Researcher: The target is DNA-directed RNA polymerase subunit Rpo4 from Thermoprotei: MSTELDAEILEEKHIPNPIAKELLEKVVRVLEISGYTPTMLIHKTLDYLRKYSKMSSDRANALDRELQAFNLKPETRIMIINICPETLDELRTLLVLEERIIETEEAEKILDIAKKYCFE

The starting nanobody, numbered sequentially along its chain: EVQLVESGGGLVRAGGSLRLSCAASLRTSSERIQNAGWFRQDPGKEREFVAAISWSSGRTSYPDSVKGRFTISKDNARNAVYLQMNNLKPEDTAVYYCAVVVLNRLSGSHSLYWGQGTQVTVSS

In silico complex, binder last:
Amino acid sequence: MSTELDAEILEEKHIPNPIAKELLEKVVRVLEISGYTPTMLIHKTLDYLRKYSKMSSDRANALDRELQAFNLKPETRIMIINICPETLDELRTLLVLEERIIETEEAEKILDIAKKYCFE
Amino acid sequence: EVQLVESGGGLVRAGGSLRLSCAASLRTSSERIQNAGWFRQDPGKEREFVAAISWSSGRTSYPDSVKGRFTISKDNARNAVYLQMNNLKPEDTAVYYCAVVVLNRLSGSHSLYWGQGTQVTVSS
């Protein structure tokens, strides 16, 4: 599988970092058991995912499900999970693609939920 | 890290126009801007959303208070975002901030950056 294809798959699936990390770790284990050496690009990508992933895959999936209740676009939910905003202003920069204005009370609820999974 | 440089603010009479610019200095070739926006803030108040643009789709978004008067645009080659502000009103007086979400395409990681702000003052 080419390195260009691997990068395109990650981008096209719009997967949060913690879930992409777990998936790539499983792929690497399967390749190694099967006698293949993972490519340098795969190792580099995994190193970045390990560095920047903010939570476990299970917590990322749970947060994603809770964020769906706010009717947020998938791209927005992924950015929230990857960035783990700490303030309302940070969250608002991630909500700029939403087709509606998310009022402060709703944004505060979203922020509180994100902080629970990101920092607790 | 990534630095954002805002310019174009100043003093203008009501009914006038200003064009704000925000240029991002990305760190590596694997980084790209995913979305950008403009926010504004009066002293002692919460930051207010003004405009947003998606880098990939070009989709834009505005609150009713500026719709039809303000236009966000981008320059992919320069990693720059602009805000054209027309028919300015005294209530548009604020410090304007750009914000940029950067995607690292190698890892899928996102990072958020804020500019330092530029003052816009609209006199009646």

Modeller: Every structure and binding outcome here is computed, and none is measured.

Researcher: Is the S57N+L106M variant predicted to bind more strongly or weakly than the start?

Modeller: Neither; they are about on par. In the binder's CDR3, methionine rests against target L41 just as leucine does. In CDR2, S57 has no lasting contact, and asparagine only grazes target L97. The start remains the best design so far.

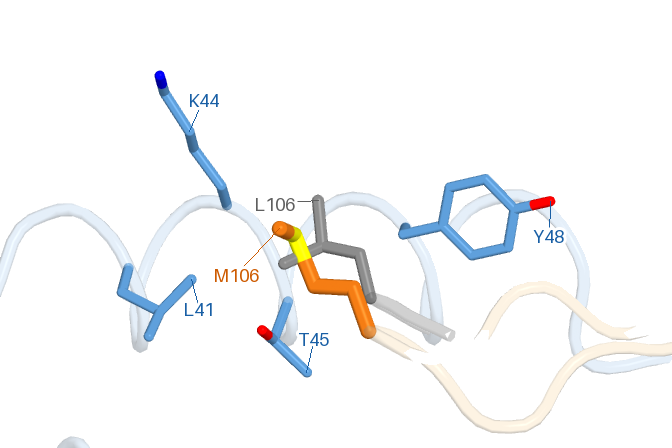
L106M near target L41, K44, T45 and Y48, with the old side chain gray, the new one orange and target residues blue. These views use one predicted model apiece and draw its polar contacts as dashes; only those that persist from model to model count as bonds in the text.

Researcher: Tell me whether S107T+L112V leaves predicted binding better or worse.

Modeller: Worse, with no reliable placement on the target. Both positions are in CDR3: S107 brushes target N17, T45, Y48 and L49, while L112 sits against target I83 and E90. Threonine may crowd the first site, or valine may fall short at the second. Neither is kept.

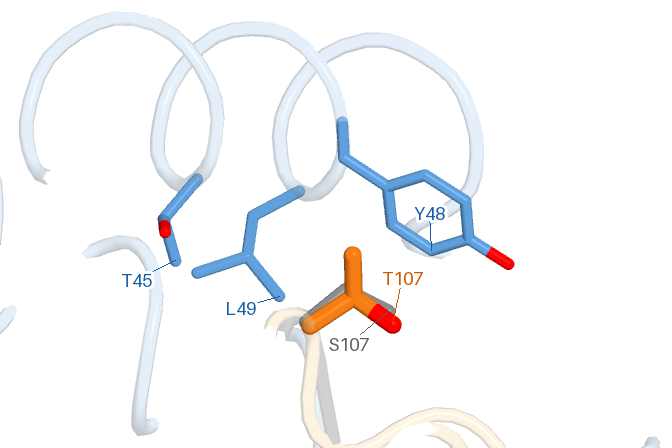
S107T beside target T45, Y48 and L49.

Researcher: With H110L, is modelled binding tightened or loosened?

Modeller: Greatly loosened, by the look of it, so histidine stays. This CDR3 residue nestles against target M79, N82 and I83 and hydrogen-bonds to N82. Leucine yields no dependable complex, plausibly because it offers neither histidine's shape nor its hydrogen bond.

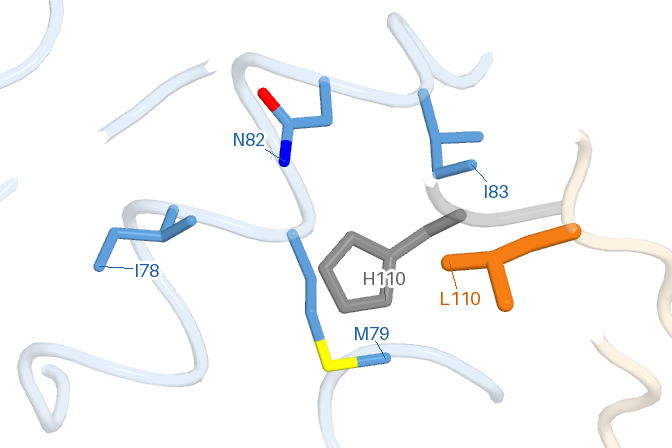
H110L among target I78, M79, N82 and I83.

Researcher: Should we expect S54V+G108I to weaken or strengthen binding?

Modeller: Weaken it; the binder finds no convincing position, and both are dropped. S54 in CDR2 only skims target L97, but G108 in CDR3 hydrogen-bonds through its backbone to target N82. Glycine allows close approach and tight turns, which isoleucine may prevent, though valine could also contribute.

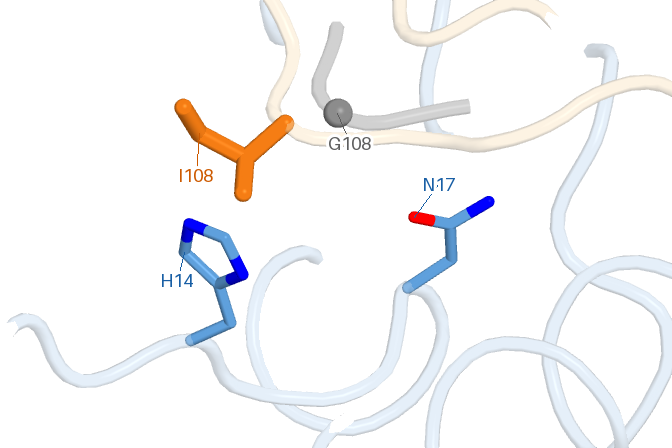
G108I near target H14 and N17.

Researcher: Is predicted binding gained or reduced with R59S+L106G+G108W?

Modeller: Reduced, again without a trustworthy complex, so none is kept. Serine removes a like-charge pairing between CDR2's R59 and target K73. However, glycine gives up the side chain touching target L41, and tryptophan puts bulk at binder position 108. Either could outweigh any relief.

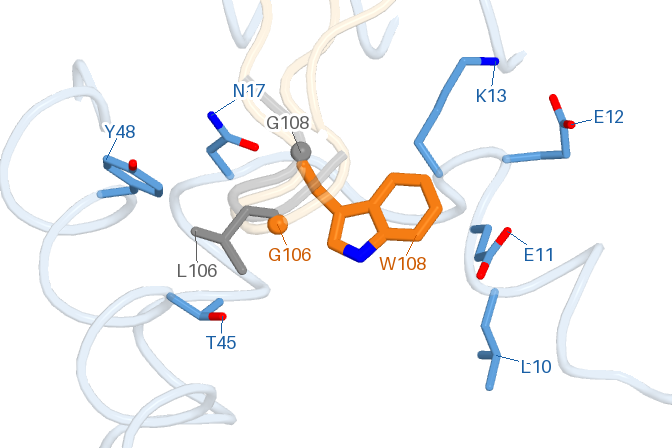
G108W and L106G with target L10, E11, E12, K13, N17, T45 and Y48.

Researcher: Does N35K make a stronger or weaker binder in the predictions?

Modeller: Far weaker, so it is discarded. N35 in CDR1 hydrogen-bonds to the backbone of target T93 and leans on V96. Lysine gives no credible pose, probably being too long and charged for this partly hydrophobic spot.

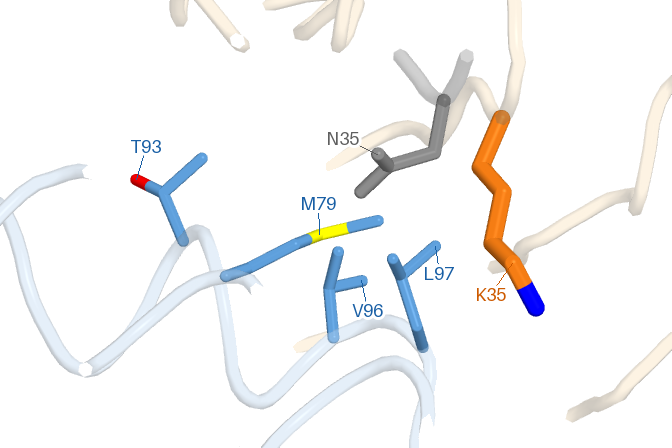
N35K beside target M79, T93, V96 and L97.

Researcher: Tell me whether N35T+S111A+L112I is expected to bind better or worse.

Modeller: Neither; binding looks about equal. Threonine, small and polar, preserves the bond to target T93 and touches V96 and L97. In CDR3, alanine grazes target I83 as serine does, while isoleucine trades leucine's packing on target I83 and E90 for faint contact with I83 and T93. Gains and losses may cancel, and the start stays.

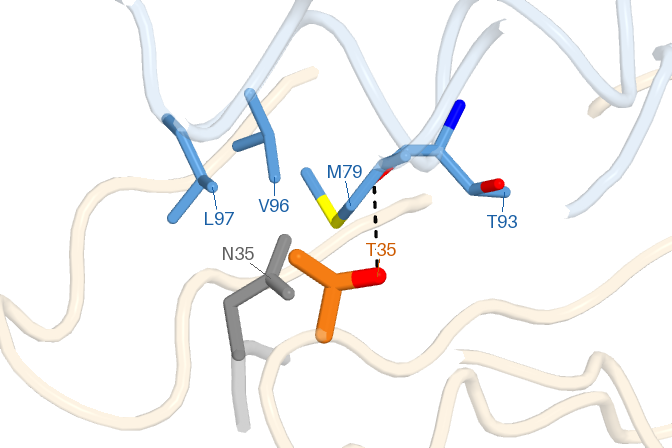
N35T beside target M79, T93, V96 and L97.

Researcher: With L106M+S109T, does predicted binding tighten or loosen?

Modeller: It seems to tighten, making this the best design so far. Methionine again meets target L41. In CDR3, S109 hydrogen-bonds to target N17, whereas threonine, with its extra methyl, packs against N17, Y48 and Y52. The binder's G108 backbone now bonds to N17, and its R59 leaves target K73 for E99. L106M appears earlier in a neutral pair, so I suspect threonine, though this variant doesn't isolate it.

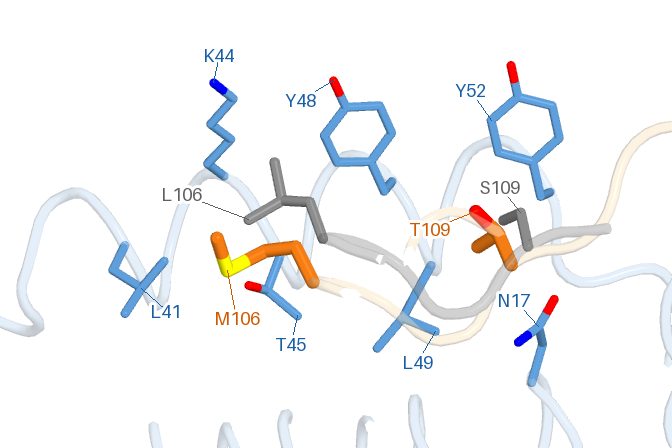
S109T and L106M with target N17, L41, K44, T45, Y48, L49 and Y52.

Researcher: Does Q34I+W55L+R59Y weaken or strengthen modelled binding?

Modeller: It strengthens it, and all three carry forward. In CDR1, isoleucine retains glutamine's contact with target M79, a suitably hydrophobic partner. CDR2 position 55 makes no lasting contact either way. Tyrosine gives up arginine's hydrogen bonds to the target backbone at V96, E98 and E99, instead lying against V96, E99 and R100. Binder N35, S57 and W114 gain hydrogen bonds to target L94, E99 and E90 respectively. No single substitution can take the credit yet.

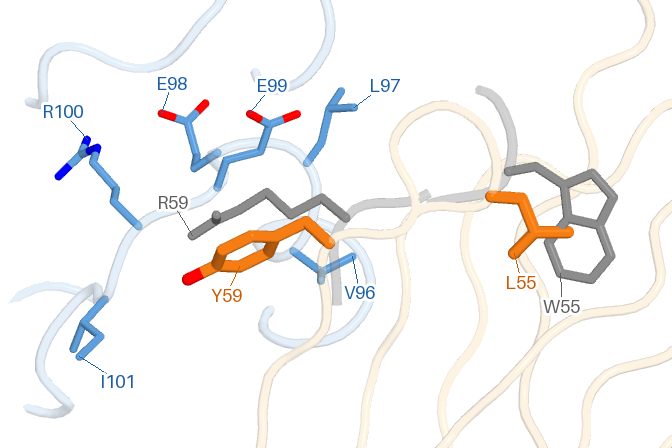
R59Y and W55L with target V96, L97, E98, E99, R100 and I101.

Researcher: Is binding expected to be gained or reduced with Y59R+T109P+H110Y?

Modeller: Sharply reduced, with no reliable pose, so all are dropped. The tyrosine lying on target V96, E99 and R100 goes, as does the threonine against target Y48 and Y52. Proline also constrains CDR3, and the new tyrosine may be too large for histidine's place beside target N82. Any of these could be responsible.

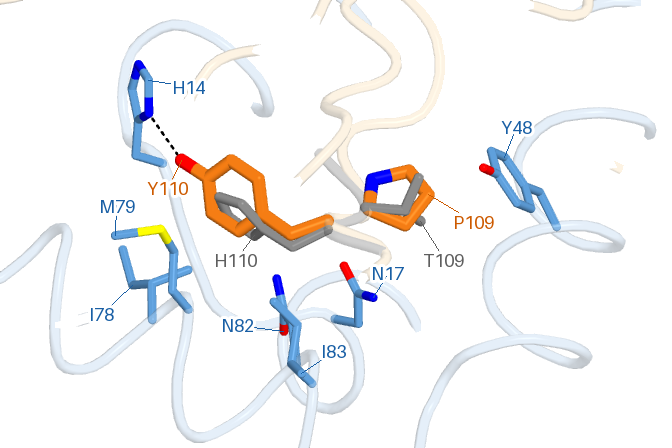
H110Y and T109P with target H14, N17, Y48, I78, M79, N82 and I83.

Researcher: Is S57N+T60E+R105G a stronger or weaker predicted binder than the best design so far?

Modeller: Stronger, and it takes over. Asparagine keeps serine's hydrogen bond to target E99, packs against that residue and also reaches the L97 backbone. Position 60 in CDR2 has no steady contact before or after, and glycine in CDR3 forfeits R105's salt bridge with target E11. Asparagine's added contacts may explain the gain, but S57N is also in that early neutral pair, so its surroundings or the other substitutions probably matter.

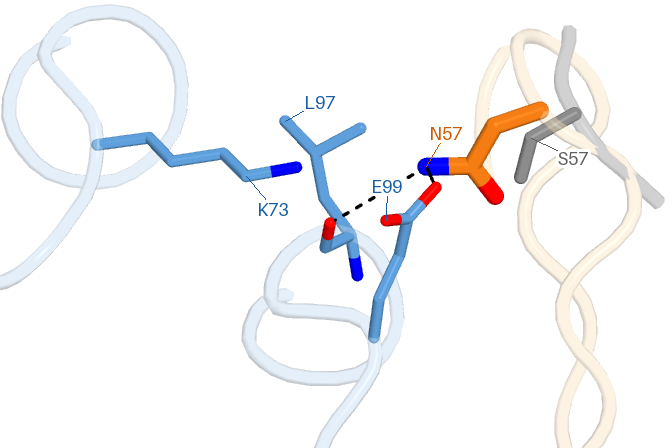
S57N near target K73, L97 and E99.

Researcher: Tell me whether Y59R alone leaves modelled binding better or worse.

Modeller: Worse, so tyrosine stays. Arginine bonds to the target's E98 backbone and touches E98 and E99, but loses V96. Binder N57 also lets go of target E99, and binder N35 loses its bond to target L94. Despite the acidic neighbours, a ring seems to support this patch better than a positive charge.

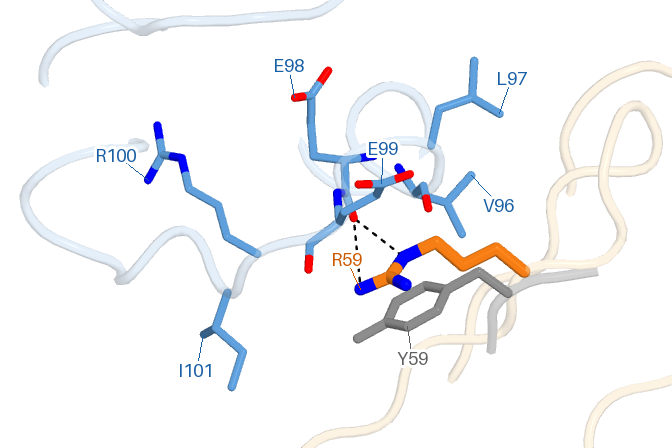
Y59R beside target V96, L97, E98, E99, R100 and I101.

Researcher: With I34T+A52K, is predicted binding tightened or loosened?

Modeller: Much loosened, it appears, with no convincing complex, and neither is kept. Binder I34 touches target M79, and A52 in CDR2 sits against target V96. Lysine probably cannot fit its length and charge into alanine's space, though threonine may also cost packing.

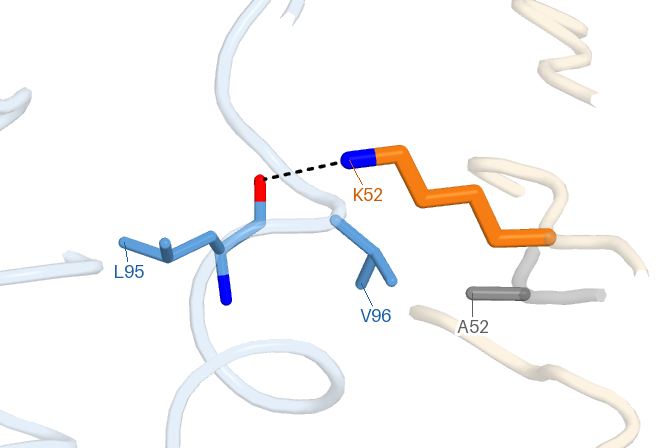
A52K next to target L95 and V96.

Researcher: Is E31D expected to weaken or strengthen binding?

Modeller: Strengthen it, and this becomes the best design so far. Neither acid at this CDR1 position holds a contact with the target, so local contacts don't explain it. In CDR3, N104, S107 and T109 gain packing on target Y48, T45 and L49 respectively, which suggests an indirect effect on the loops.

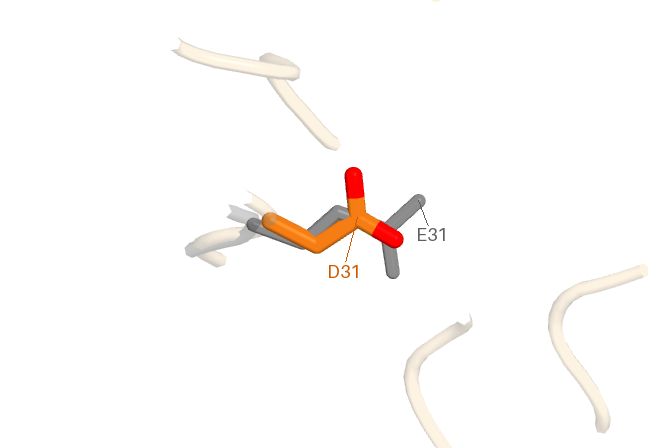
E31D, with no target residue close enough to be drawn.

Researcher: Is modelled binding gained or reduced with T109S?

Modeller: Greatly reduced, so threonine stays. It fits against target N17, Y48, L49 and Y52, whereas serine merely brushes N17, Y48 and N82. Binder S107 loses target T45, the G108 backbone loses N17, and the binder's E1 loses its salt bridge to target K51. The only chemical difference is a methyl group, which apparently helps seat the whole loop.

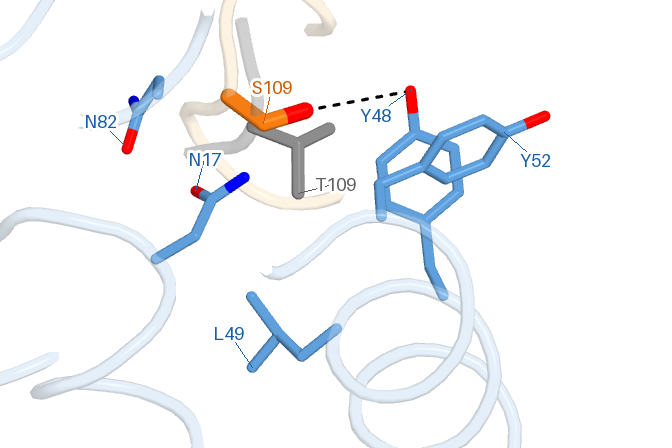
T109S among target N17, Y48, L49, Y52 and N82.

Researcher: Which design is best overall?

Modeller: The one carrying E31D+Q34I+W55L+S57N+R59Y+T60E+R105G+L106M+S109T, which is predicted to bind far better than the start and has a confidently modelled interface: EVQLVESGGGLVRAGGSLRLSCAASLRTSSDRIINAGWFRQDPGKEREFVAAISLSNGYESYPDSVKGRFTISKDNARNAVYLQMNNLKPEDTAVYYCAVVVLNGMSGTHSLYWGQGTQVTVSS

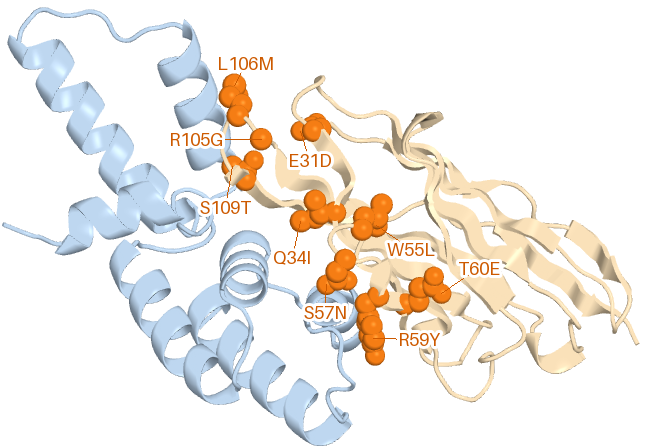
The final complex, with the target pale blue, the binder pale orange and side chains that differ from the start as orange spheres.

Researcher: What does this target want from a binder?

Modeller: The predictions favor a CDR3 fitted closely to the target's helices. That means threonine at 109 against target Y48, L49 and Y52, histidine at 110 bonding to target N82, and probably glycine at 108. Leucine or methionine at 106 covers target L41, and leucine at 112 meets target I83.

Along target T93 to E99, they favor a small polar residue at binder position 35, probably alanine at 52, a hydrogen-bonding asparagine at 57 and tyrosine at 59. Away from the interface, aspartate is preferred to glutamate at 31.

They disfavor lysine at 35, arginine at 59, serine at 109 and leucine at 110. Bulk at 108 and lysine at 52 also look best avoided, though those appear only in combined substitutions.